A phenylalanine stands beside a second one in a helical stretch of our target, a phage protein, with acidic side chains nearby and basic ones on the strands. The binder is an antibody Fv.

Target sequence: MSQDLLQVIKKAAMDAVETSNPMMIAFGTIESLNPLVVYIEQKASFDEFFLIQTETFKRYTDKKIGDKLVLIRMQGGQQYLILDRM

Starting design: VH: DVQLQESGPSLVKPSQTLSLTCSVTGDSITNGFWSWIRKFPGNRLEYMGYVDTDGGTKYNPSLKSRISITRDTSKNQYYLDLNSVTTEDTATYYCANIQLEYWGQGTLVTVSA VL: DIVLTQSPATLSVTPGNSVSLSCRASQSVKKLLHWYQQKSHESPRLLIKYASRLESGIPSRFRGRGRGTRFRLSINSVETEDFGMYFCQQRAGFPFTFGGGTKLEIK

Co-folded model of the target and the binder:
Amino acid sequence: MSQDLLQVIKKAAMDAVETSNPMMIAFGTIESLNPLVVYIEQKASFDEFFLIQTETFKRYTDKKIGDKLVLIRMQGGQQYLILDRM
Amino acid sequence: DVQLQESGPSLVKPSQTLSLTCSVTGDSITNGFWSWIRKFPGNRLEYMGYVDTDGGTKYNPSLKSRISITRDTSKNQYYLDLNSVTTEDTATYYCANIQLEYWGQGTLVTVSA
Amino acid sequence: DIVLTQSPATLSVTPGNSVSLSCRASQSVKKLLHWYQQKSHESPRLLIKYASRLESGIPSRFRGRGRGTRFRLSINSVETEDFGMYFCQQRAGFPFTFGGGTKLEIK
Repeated sequence: MSQDLLQVIKKAAMDAVETSNPMMIAFGTIESLNPLVVYIEQKASFDEFFLIQTETFKRYTDKKIGDKLVLIRMQGGQQYLILDRM
Repeated sequence: DVQLQESGPSLVKPSQTLSLTCSVTGDSITNGFWSWIRKFPGNRLEYMGYVDTDGGTKYNPSLKSRISITRDTSKNQYYLDLNSVTTEDTATYYCANIQLEYWGQGTLVTVSA
Repeated sequence: DIVLTQSPATLSVTPGNSVSLSCRASQSVKKLLHWYQQKSHESPRLLIKYASRLESGIPSRFRGRGRGTRFRLSINSVETEDFGMYFCQQRAGFPFTFGGGTKLEIK
């Protein structure tokens, strides 16, 4: 009985968190340069409209197709911040 | 391969809500962003908006509070609702992925009294 | 909104000849511009991504070029199946706008 109530409360809390679209770590691969296109693993390819680049990342002169990236999906789920190369 | 198909009524009366369904096969709608586009008589295309991987949306400001895009992940479907339609909303409506690589066949919706 | 202006509005050509279609943006879209073909009673078909990248399955007679505000789609040796509407679309700013189209028709 108290265990059943706790499970209901836990499920409601998890559902509330999920609907807030929290920040999550994502991994991607550079698919194209000029313009930048990144394939987000088990999702899709995203062009620069959906990507936020740091000045540090922009300044790399040796970026290449196939480079692995660590990204953060921003809260709200509509943009990805490129943290760095892996 | 990803396939999309629009469905819904072909005739809607002015002031009512236009409601369409896009059925997606070959991929989960949680794996990408999904779009609605329309083509007016006279060959003008308008990007209407999209729903993201988590159910969030972005809408063309020209449609403002009239548009709603929703989804049902258990059915692998997403939906368009356009409120308070007028004859100017008569168009062929397409669903497509965010990259606009895969399009449904389109459905003509006529708004008339 | 970013406005895309396509010219000419209509282009008449004899099969076998080559053509070039123009798309001009009201502000720079870098290379974030796609080209689509739409034949009567069909959905749009992606031809060229990112100004110059030919989509898989599209014949090599199609070629895109340009950056910034000026873009062209070329078709070498037009074939009868190429007749229809051609649209450019930008992805640099939301809403993702389309050009008004160029109708390619038989002369």

The structures and binding outcomes that follow all come from computation, and none has been measured. H: and L: mark the binder's heavy and light chains, each numbered sequentially; residues without a prefix are the target's. The starting design is our first running best.

Q: H:Thr53 grazes Lys43 and Arg73, H:Lys58 grazes Phe49 and Gln78, and L:Leu32 rests on Pro35. With H:Thr53Asp, H:Lys58Leu and L:Leu32Phe, is predicted binding tighter or looser?

A: Neither; it is about the same, so nothing is kept. H:Asp53 forms salt bridges with Lys43 and Arg73, H:Leu58 meets Phe49, and L:Phe32 reaches Glu48. But L:Lys30 loses its salt bridge to Glu48, so gains and losses may cancel.

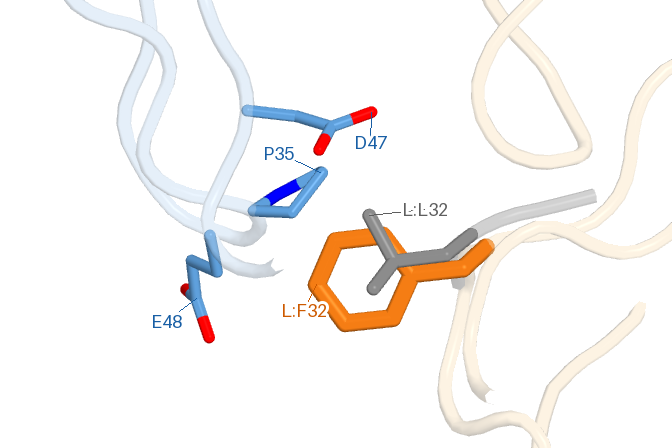
L:Leu32Phe near Pro35, Asp47 and Glu48, with the old side chain gray, the new one orange and target residues blue. The close-ups each come from a single predicted structure, whose polar contacts are dashed; the text counts only contacts that most of the models share.

Q: L:Lys30 pairs with Glu48, while L:Lys31 skims Asn34 and Pro35. What is the expected effect of L:Lys30Asn with L:Lys31Ile?

A: Binding is expected to diminish, and the model cannot place the variant reliably. Removing two positive charges near an acidic patch is a plausible cause.

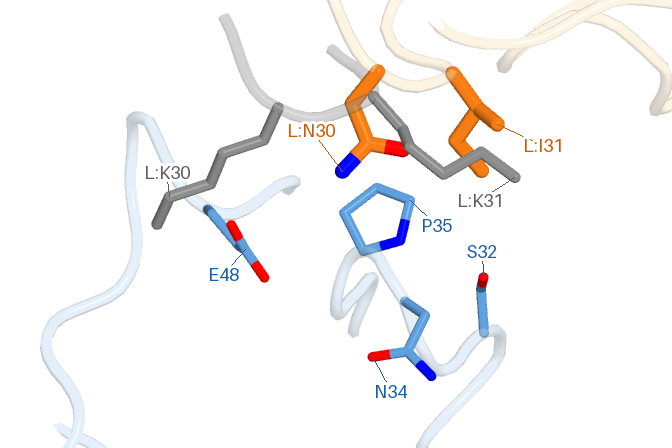
L:Lys30Asn and L:Lys31Ile near Asn34, Pro35 and Glu48.

Q: L:Phe96 lies against Phe49 and Phe50. Would L:Phe96Leu be predicted to bind better or worse?

A: Worse, with no dependable structure. Leucine is still hydrophobic, but probably covers the two target rings less well than an aromatic face does.

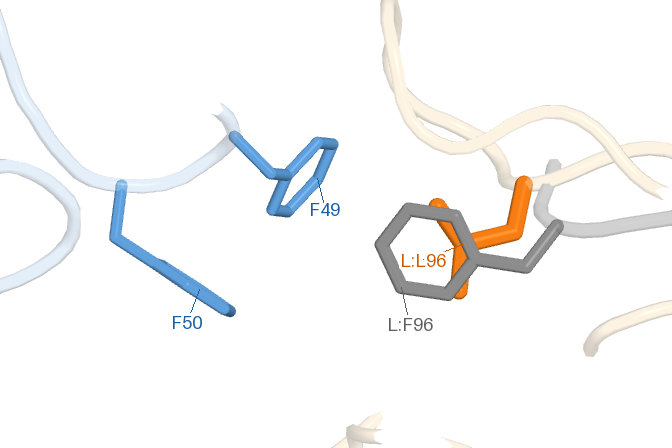
L:Phe96Leu beside Phe49 and Phe50.

Q: L:Tyr50 covers Pro35, Val37 and Asp47, and L:Arg91 pairs with Asp47. Are L:Tyr50Lys and L:Arg91Lys, together with L:Phe96Leu at the phenylalanine pair, good or bad news?

A: Bad: predicted binding falls sharply and the pose is uncertain. The drop exceeds that of L:Phe96Leu alone, suggesting that one or both lysines add to the cost.

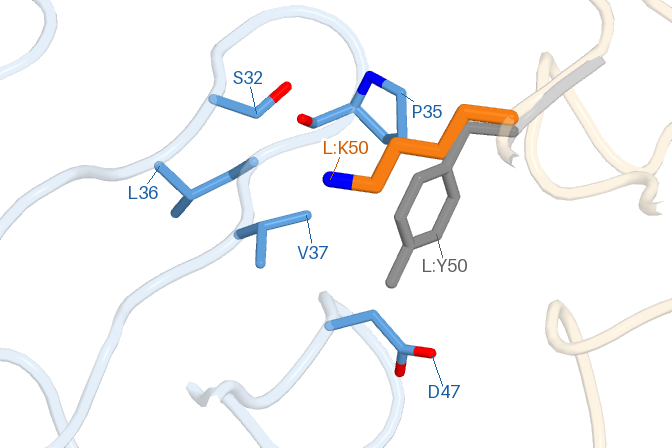
L:Tyr50Lys, overlaid on the earlier design's pose, near Pro35, Val37 and Asp47.

Q: H:Phe33 nestles among Phe46, Phe50 and Gln78, and L:Leu32 sits on Pro35. Is H:Phe33Trp with L:Leu32Phe a favourable change?

A: No, it is predicted to be strongly unfavourable, and no clear pose emerges. Either enlarged side chain could crowd the interface.

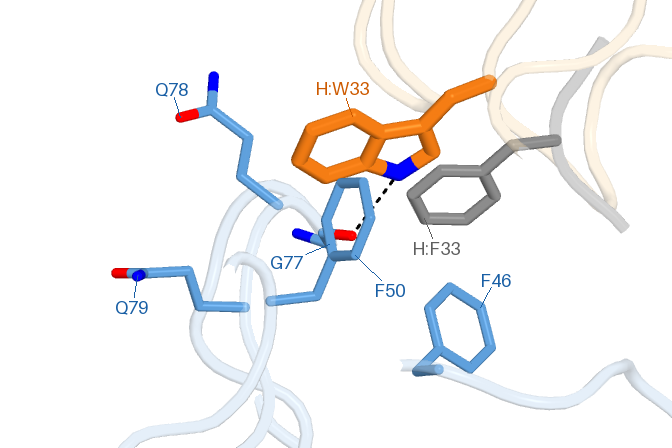
H:Phe33Trp near Phe46, Phe50 and Gln78.

Q: H:Tyr50 leans on Phe50 and Gln78 and hydrogen-bonds to the latter. Does H:Tyr50Gln tighten or loosen modelled binding?

A: It loosens it, leaving the pose unresolved. Glutamine can still hydrogen-bond, but the ring against Phe50 is gone, apparently with nothing here to compensate.

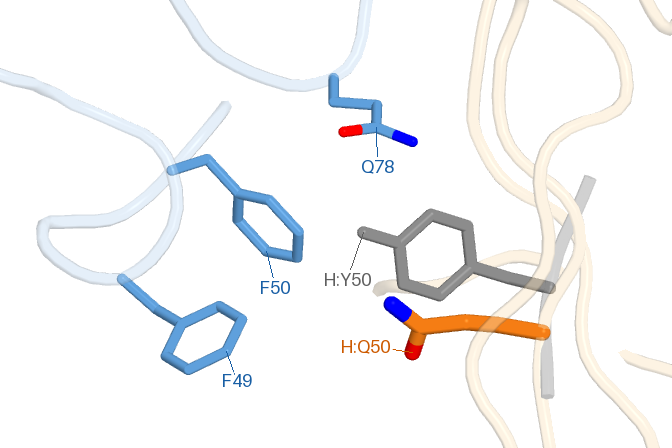
H:Tyr50Gln near Phe49, Phe50 and Gln78.

Q: H:Phe33 and H:Tyr50 both meet Phe50 and Gln78, and L:Lys30 pairs with Glu48. What should we expect of H:Phe33Glu, H:Tyr50Phe and L:Lys30Tyr?

A: A large fall in predicted binding, with no trustworthy pose. A charge among aromatic rings, a missing hydroxyl and a lost salt bridge could each contribute.

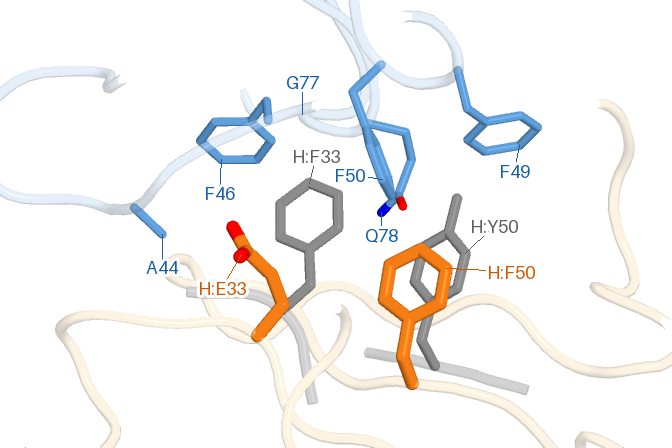
H:Phe33Glu and H:Tyr50Phe near Phe46, Phe50 and Gln78.

Q: H:Tyr50 contacts Phe50 and Gln78, H:Thr53 brushes Lys43 and Arg73, and L:Ala92 brushes Phe49. Would H:Tyr50Gln, H:Thr53Asp and L:Ala92Gly be predicted to bind better or worse?

A: Better, and this becomes the running best. H:Gln50 keeps a hydrogen bond to Gln78. H:Asp53 pairs with Lys43 and Arg73 and bonds to Tyr80, while H:Asp52 also engages Arg73, though the L:Lys30 salt bridge lapses. Since H:Tyr50Gln alone hurt, its companions presumably make the difference, perhaps through this charge network.

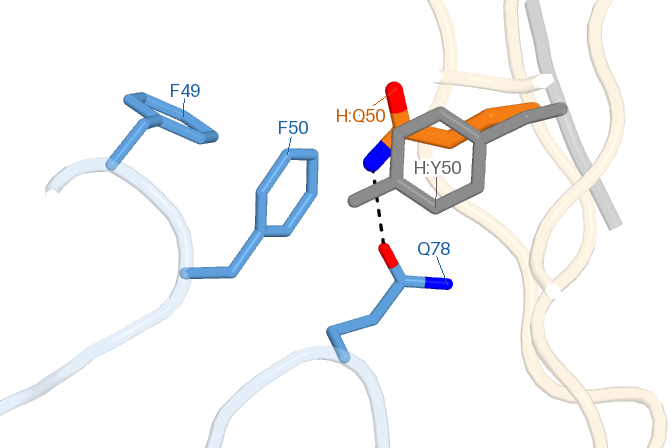
H:Tyr50Gln beside Phe49, Phe50 and Gln78.

Q: The backbone of H:Gly56 bonds to Gln78, L:Leu32 now touches Pro35 and Asp47, and L:Phe94 lies on Phe49. Are H:Gly56Ile, L:Leu32Thr and L:Phe94Ile good or bad news?

A: Bad: predicted binding suffers badly, and placement is unreliable. A branched residue may strain the loop at the glycine, while the other swaps shrink hydrophobic contacts.

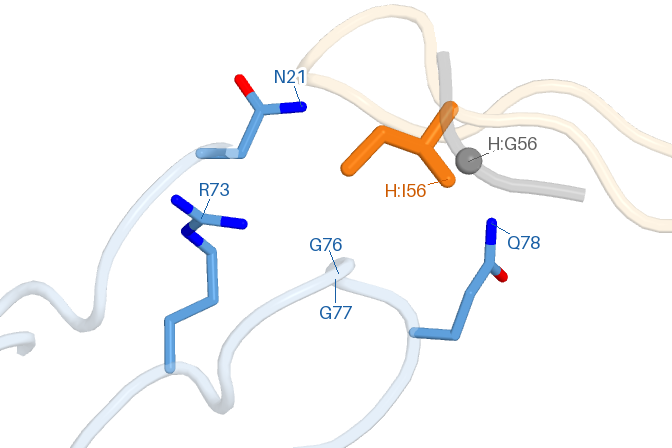
H:Gly56Ile near Gly76, Gly77 and Gln78.

Q: L:Leu32 touches Pro35 and Asp47. Is L:Leu32Phe favourable on its own?

A: No, it is predicted to be very unfavourable, with no settled pose. The rigid ring may fit poorly here. It was accommodated in the first variant, however, so its cost seems to depend on the surrounding residues.

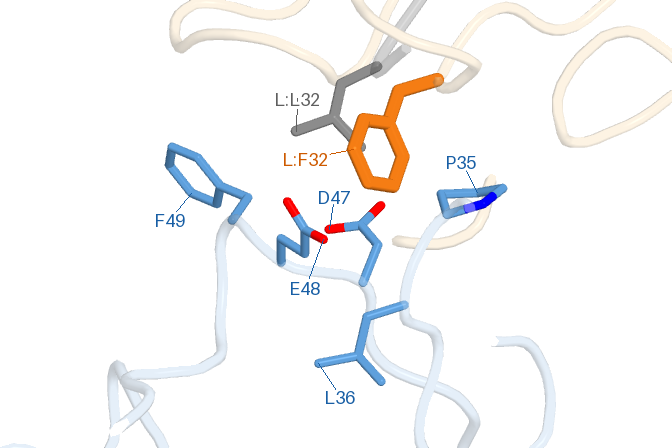
L:Leu32Phe near Pro35, Asp47 and Glu48.

Q: H:Val51 just reaches Gln78, H:Gly56 bonds to it through its backbone, and L:Arg53 bonds to Ser32. With H:Val51Leu, H:Gly56Arg and L:Arg53Tyr, is predicted binding tighter or looser?

A: Looser. H:Leu51 makes no lasting contact, but H:Arg56 keeps the backbone bond and adds Ser20 and Gly76, and L:Tyr53 trades Ser32 for the Asn34 backbone. These contacts do not explain the decline.

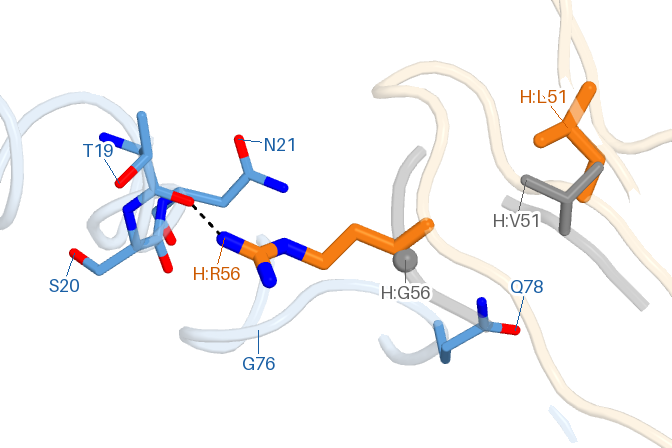
H:Gly56Arg and H:Val51Leu near Ser20, Gly76 and Gln78.

Q: H:Asp53 holds Lys43, Arg73 and Tyr80, L:Lys30 now only grazes Glu48, and L:Lys31 touches Asn34. What is the expected effect of H:Asp53Val, L:Lys30Arg and L:Lys31Tyr?

A: Binding is expected to diminish greatly, and the complex is poorly defined. Valine cannot form the aspartate's salt bridges, a likely cause, though the light-chain swaps may share the blame.

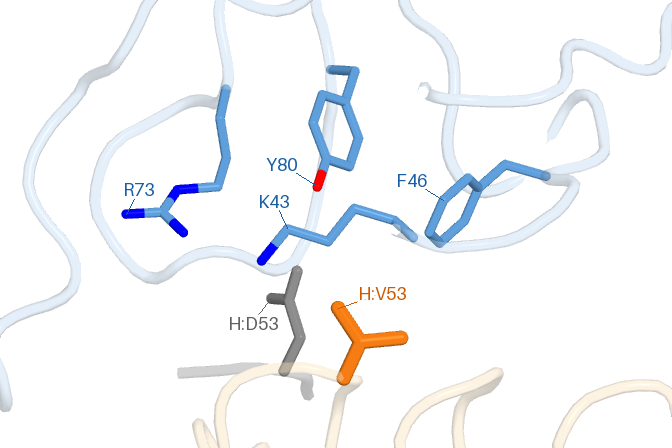
H:Asp53Val near Lys43, Arg73 and Tyr80.

Q: H:Asp52 engages Arg73 and Gln78, H:Asp53 engages Lys43, Arg73 and Tyr80, and L:Arg53 bonds to Ser32. Would H:Asp52Asn, H:Asp53Leu and L:Arg53Leu be predicted to bind better or worse?

A: Far worse, with no credible pose. Two negative charges facing the basic patch disappear, which probably matters, but so does the bond to Ser32.

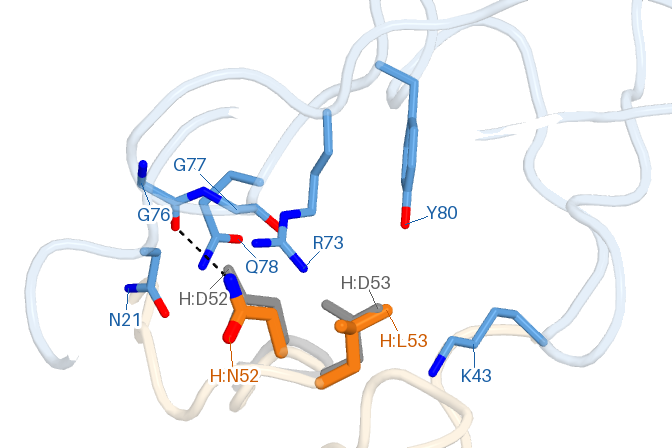
H:Asp52Asn and H:Asp53Leu near Lys43, Arg73 and Gln78.

Q: H:Lys58 lies along Gln78, and H:Ile98 against Phe50. Are H:Lys58Leu and H:Ile98Val good or bad news?

A: Good: predicted binding rises, and both join the running best. H:Leu58 touches Phe49 as well as Gln78, H:Val98 retains Phe50, and L:Lys30 regains its salt bridge. Extra hydrophobic cover on Phe49 may help, although neither swap is tested alone.

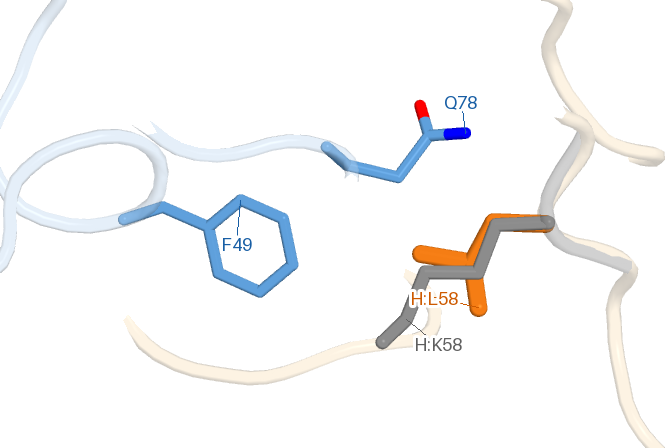
H:Lys58Leu beside Phe49 and Gln78.

Q: H:Gly32 has no consistent contact with the target. Is H:Gly32Asn a favourable change?

A: Yes, it is predicted to be strongly favourable, and it is carried forward. H:Asn32 settles against Ala44 and H:Asn31 against Lys43, while hydrogen bonds from H:Thr30 to Lys43 and from H:Asp53 to Tyr80 vanish. The new side chain may fill a gap and reseat the loop.

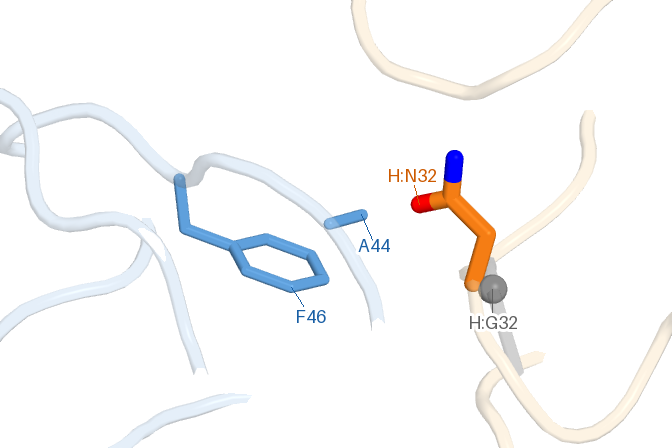
H:Gly32Asn near Ala44 and Phe46.

Q: H:Asn32 touches Ala44, and L:Phe94 touches Phe49. Do H:Asn32Ala and L:Phe94Leu tighten or loosen modelled binding?

A: They loosen it greatly. H:Ala32 loses Ala44, and although L:Leu94 still meets Phe49, H:Leu58 no longer does; the L:Lys30 salt bridge also goes. Alanine may be too short, and leucine a poor substitute for the ring.

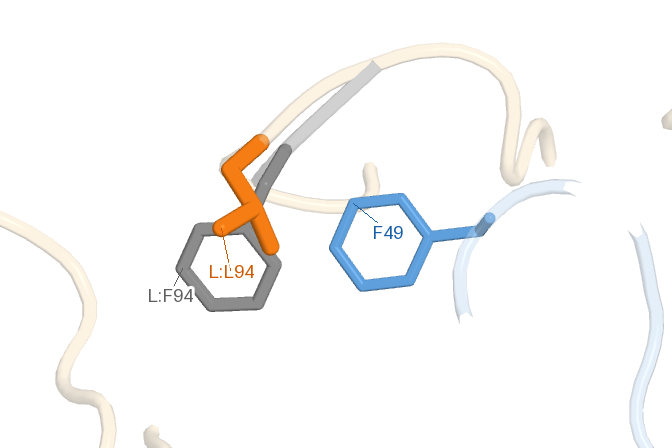
L:Phe94Leu beside Phe49.

Q: L:Leu32 rests on Pro35, while L:Tyr50 covers Pro35 and Val37 and hydrogen-bonds to Asp47. What should we expect of L:Leu32Met with L:Tyr50Arg?

A: Little change in predicted binding, so the running best stands. L:Met32 spreads over Pro35, Asp47 and Glu48. L:Arg50 keeps Pro35 and Val37 but loses Asp47, and L:Arg53 releases Ser32. The flexible methionine may offset those losses.

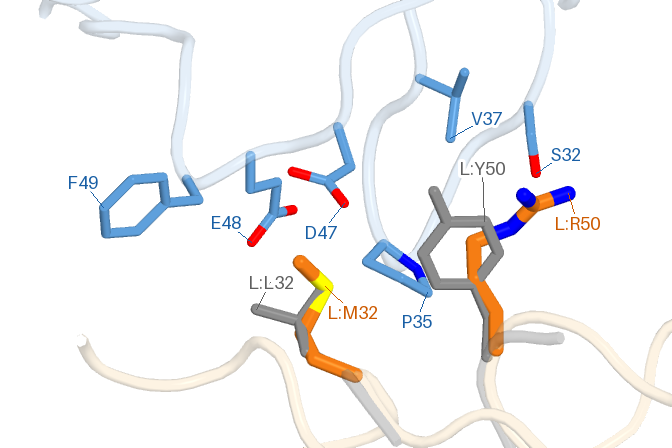
L:Tyr50Arg and L:Leu32Met near Pro35, Val37, Asp47 and Glu48.

Q: H:Phe33 contacts Phe46, Phe50, Arg73 and Gln78, H:Leu58 contacts Phe49 and Gln78, and H:Gln99 bonds to the Ser45 backbone. Would H:Phe33Ile, H:Leu58Val and H:Gln99Pro be predicted to bind better or worse?

A: Far worse. H:Ile33 keeps only the two phenylalanines, H:Val58 loses Phe49, H:Pro99 loses Ser45, and H:Asn32 leaves Ala44. The smaller side chains seem to leave the surface underfilled, and new salt bridges from H:Asp54 to Lys43 and Arg73 do not make up for it.

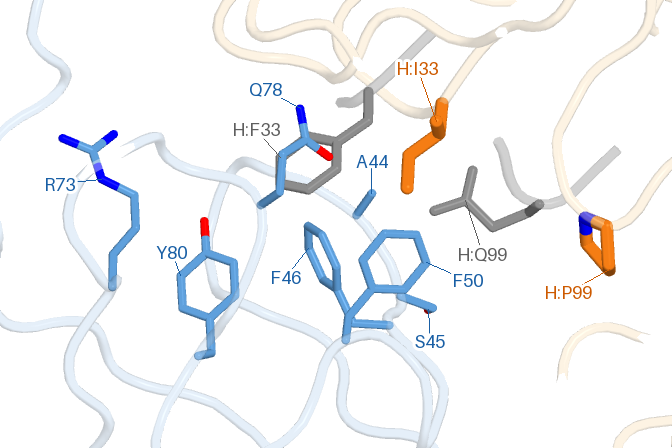
H:Phe33Ile and H:Gln99Pro near Ser45, Phe46, Phe50 and Gln78.

The best design overall carries H:Gly32Asn, H:Tyr50Gln, H:Thr53Asp, H:Lys58Leu, H:Ile98Val and L:Ala92Gly. It is predicted to bind far better than the start, with a confidently modelled interface.

Final design: VH: DVQLQESGPSLVKPSQTLSLTCSVTGDSITNNFWSWIRKFPGNRLEYMGQVDDDGGTLYNPSLKSRISITRDTSKNQYYLDLNSVTTEDTATYYCANVQLEYWGQGTLVTVSA VL: DIVLTQSPATLSVTPGNSVSLSCRASQSVKKLLHWYQQKSHESPRLLIKYASRLESGIPSRFRGRGRGTRFRLSINSVETEDFGMYFCQQRGGFPFTFGGGTKLEIK

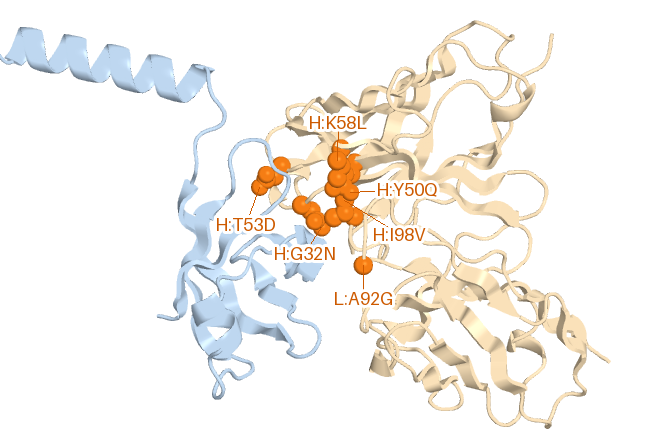
The whole final complex, with the target pale blue, the binder pale orange and side chains that differ from the start as orange spheres.

What, then, does this target want? The predictions favour hydrophobic cover for Phe46, Phe49 and Phe50: phenylalanines at H:33, L:94 and L:96, supported by H:Leu58 and H:Val98. They favour aspartates at H:52 and H:53 facing the Lys43 and Arg73 patch, and positive L:Lys30 and L:Arg91 facing Glu48 and Asp47. Asparagine at H:32, against Ala44, has the clearest support of any single swap. H:Gln50, H:Asp52 and the H:Gly56 backbone supply hydrogen bonds to Gln78, and H:Gln99 one to Ser45.

The predictions argue against shrinking L:Phe96 or crowding L:32 with a ring. From combined swaps only, they also discourage neutralising the aspartates or replacing H:Phe33, L:Phe94 or H:Gly56. Extra contacts alone are no guarantee, and a swap that hurts by itself can belong to a favoured combination.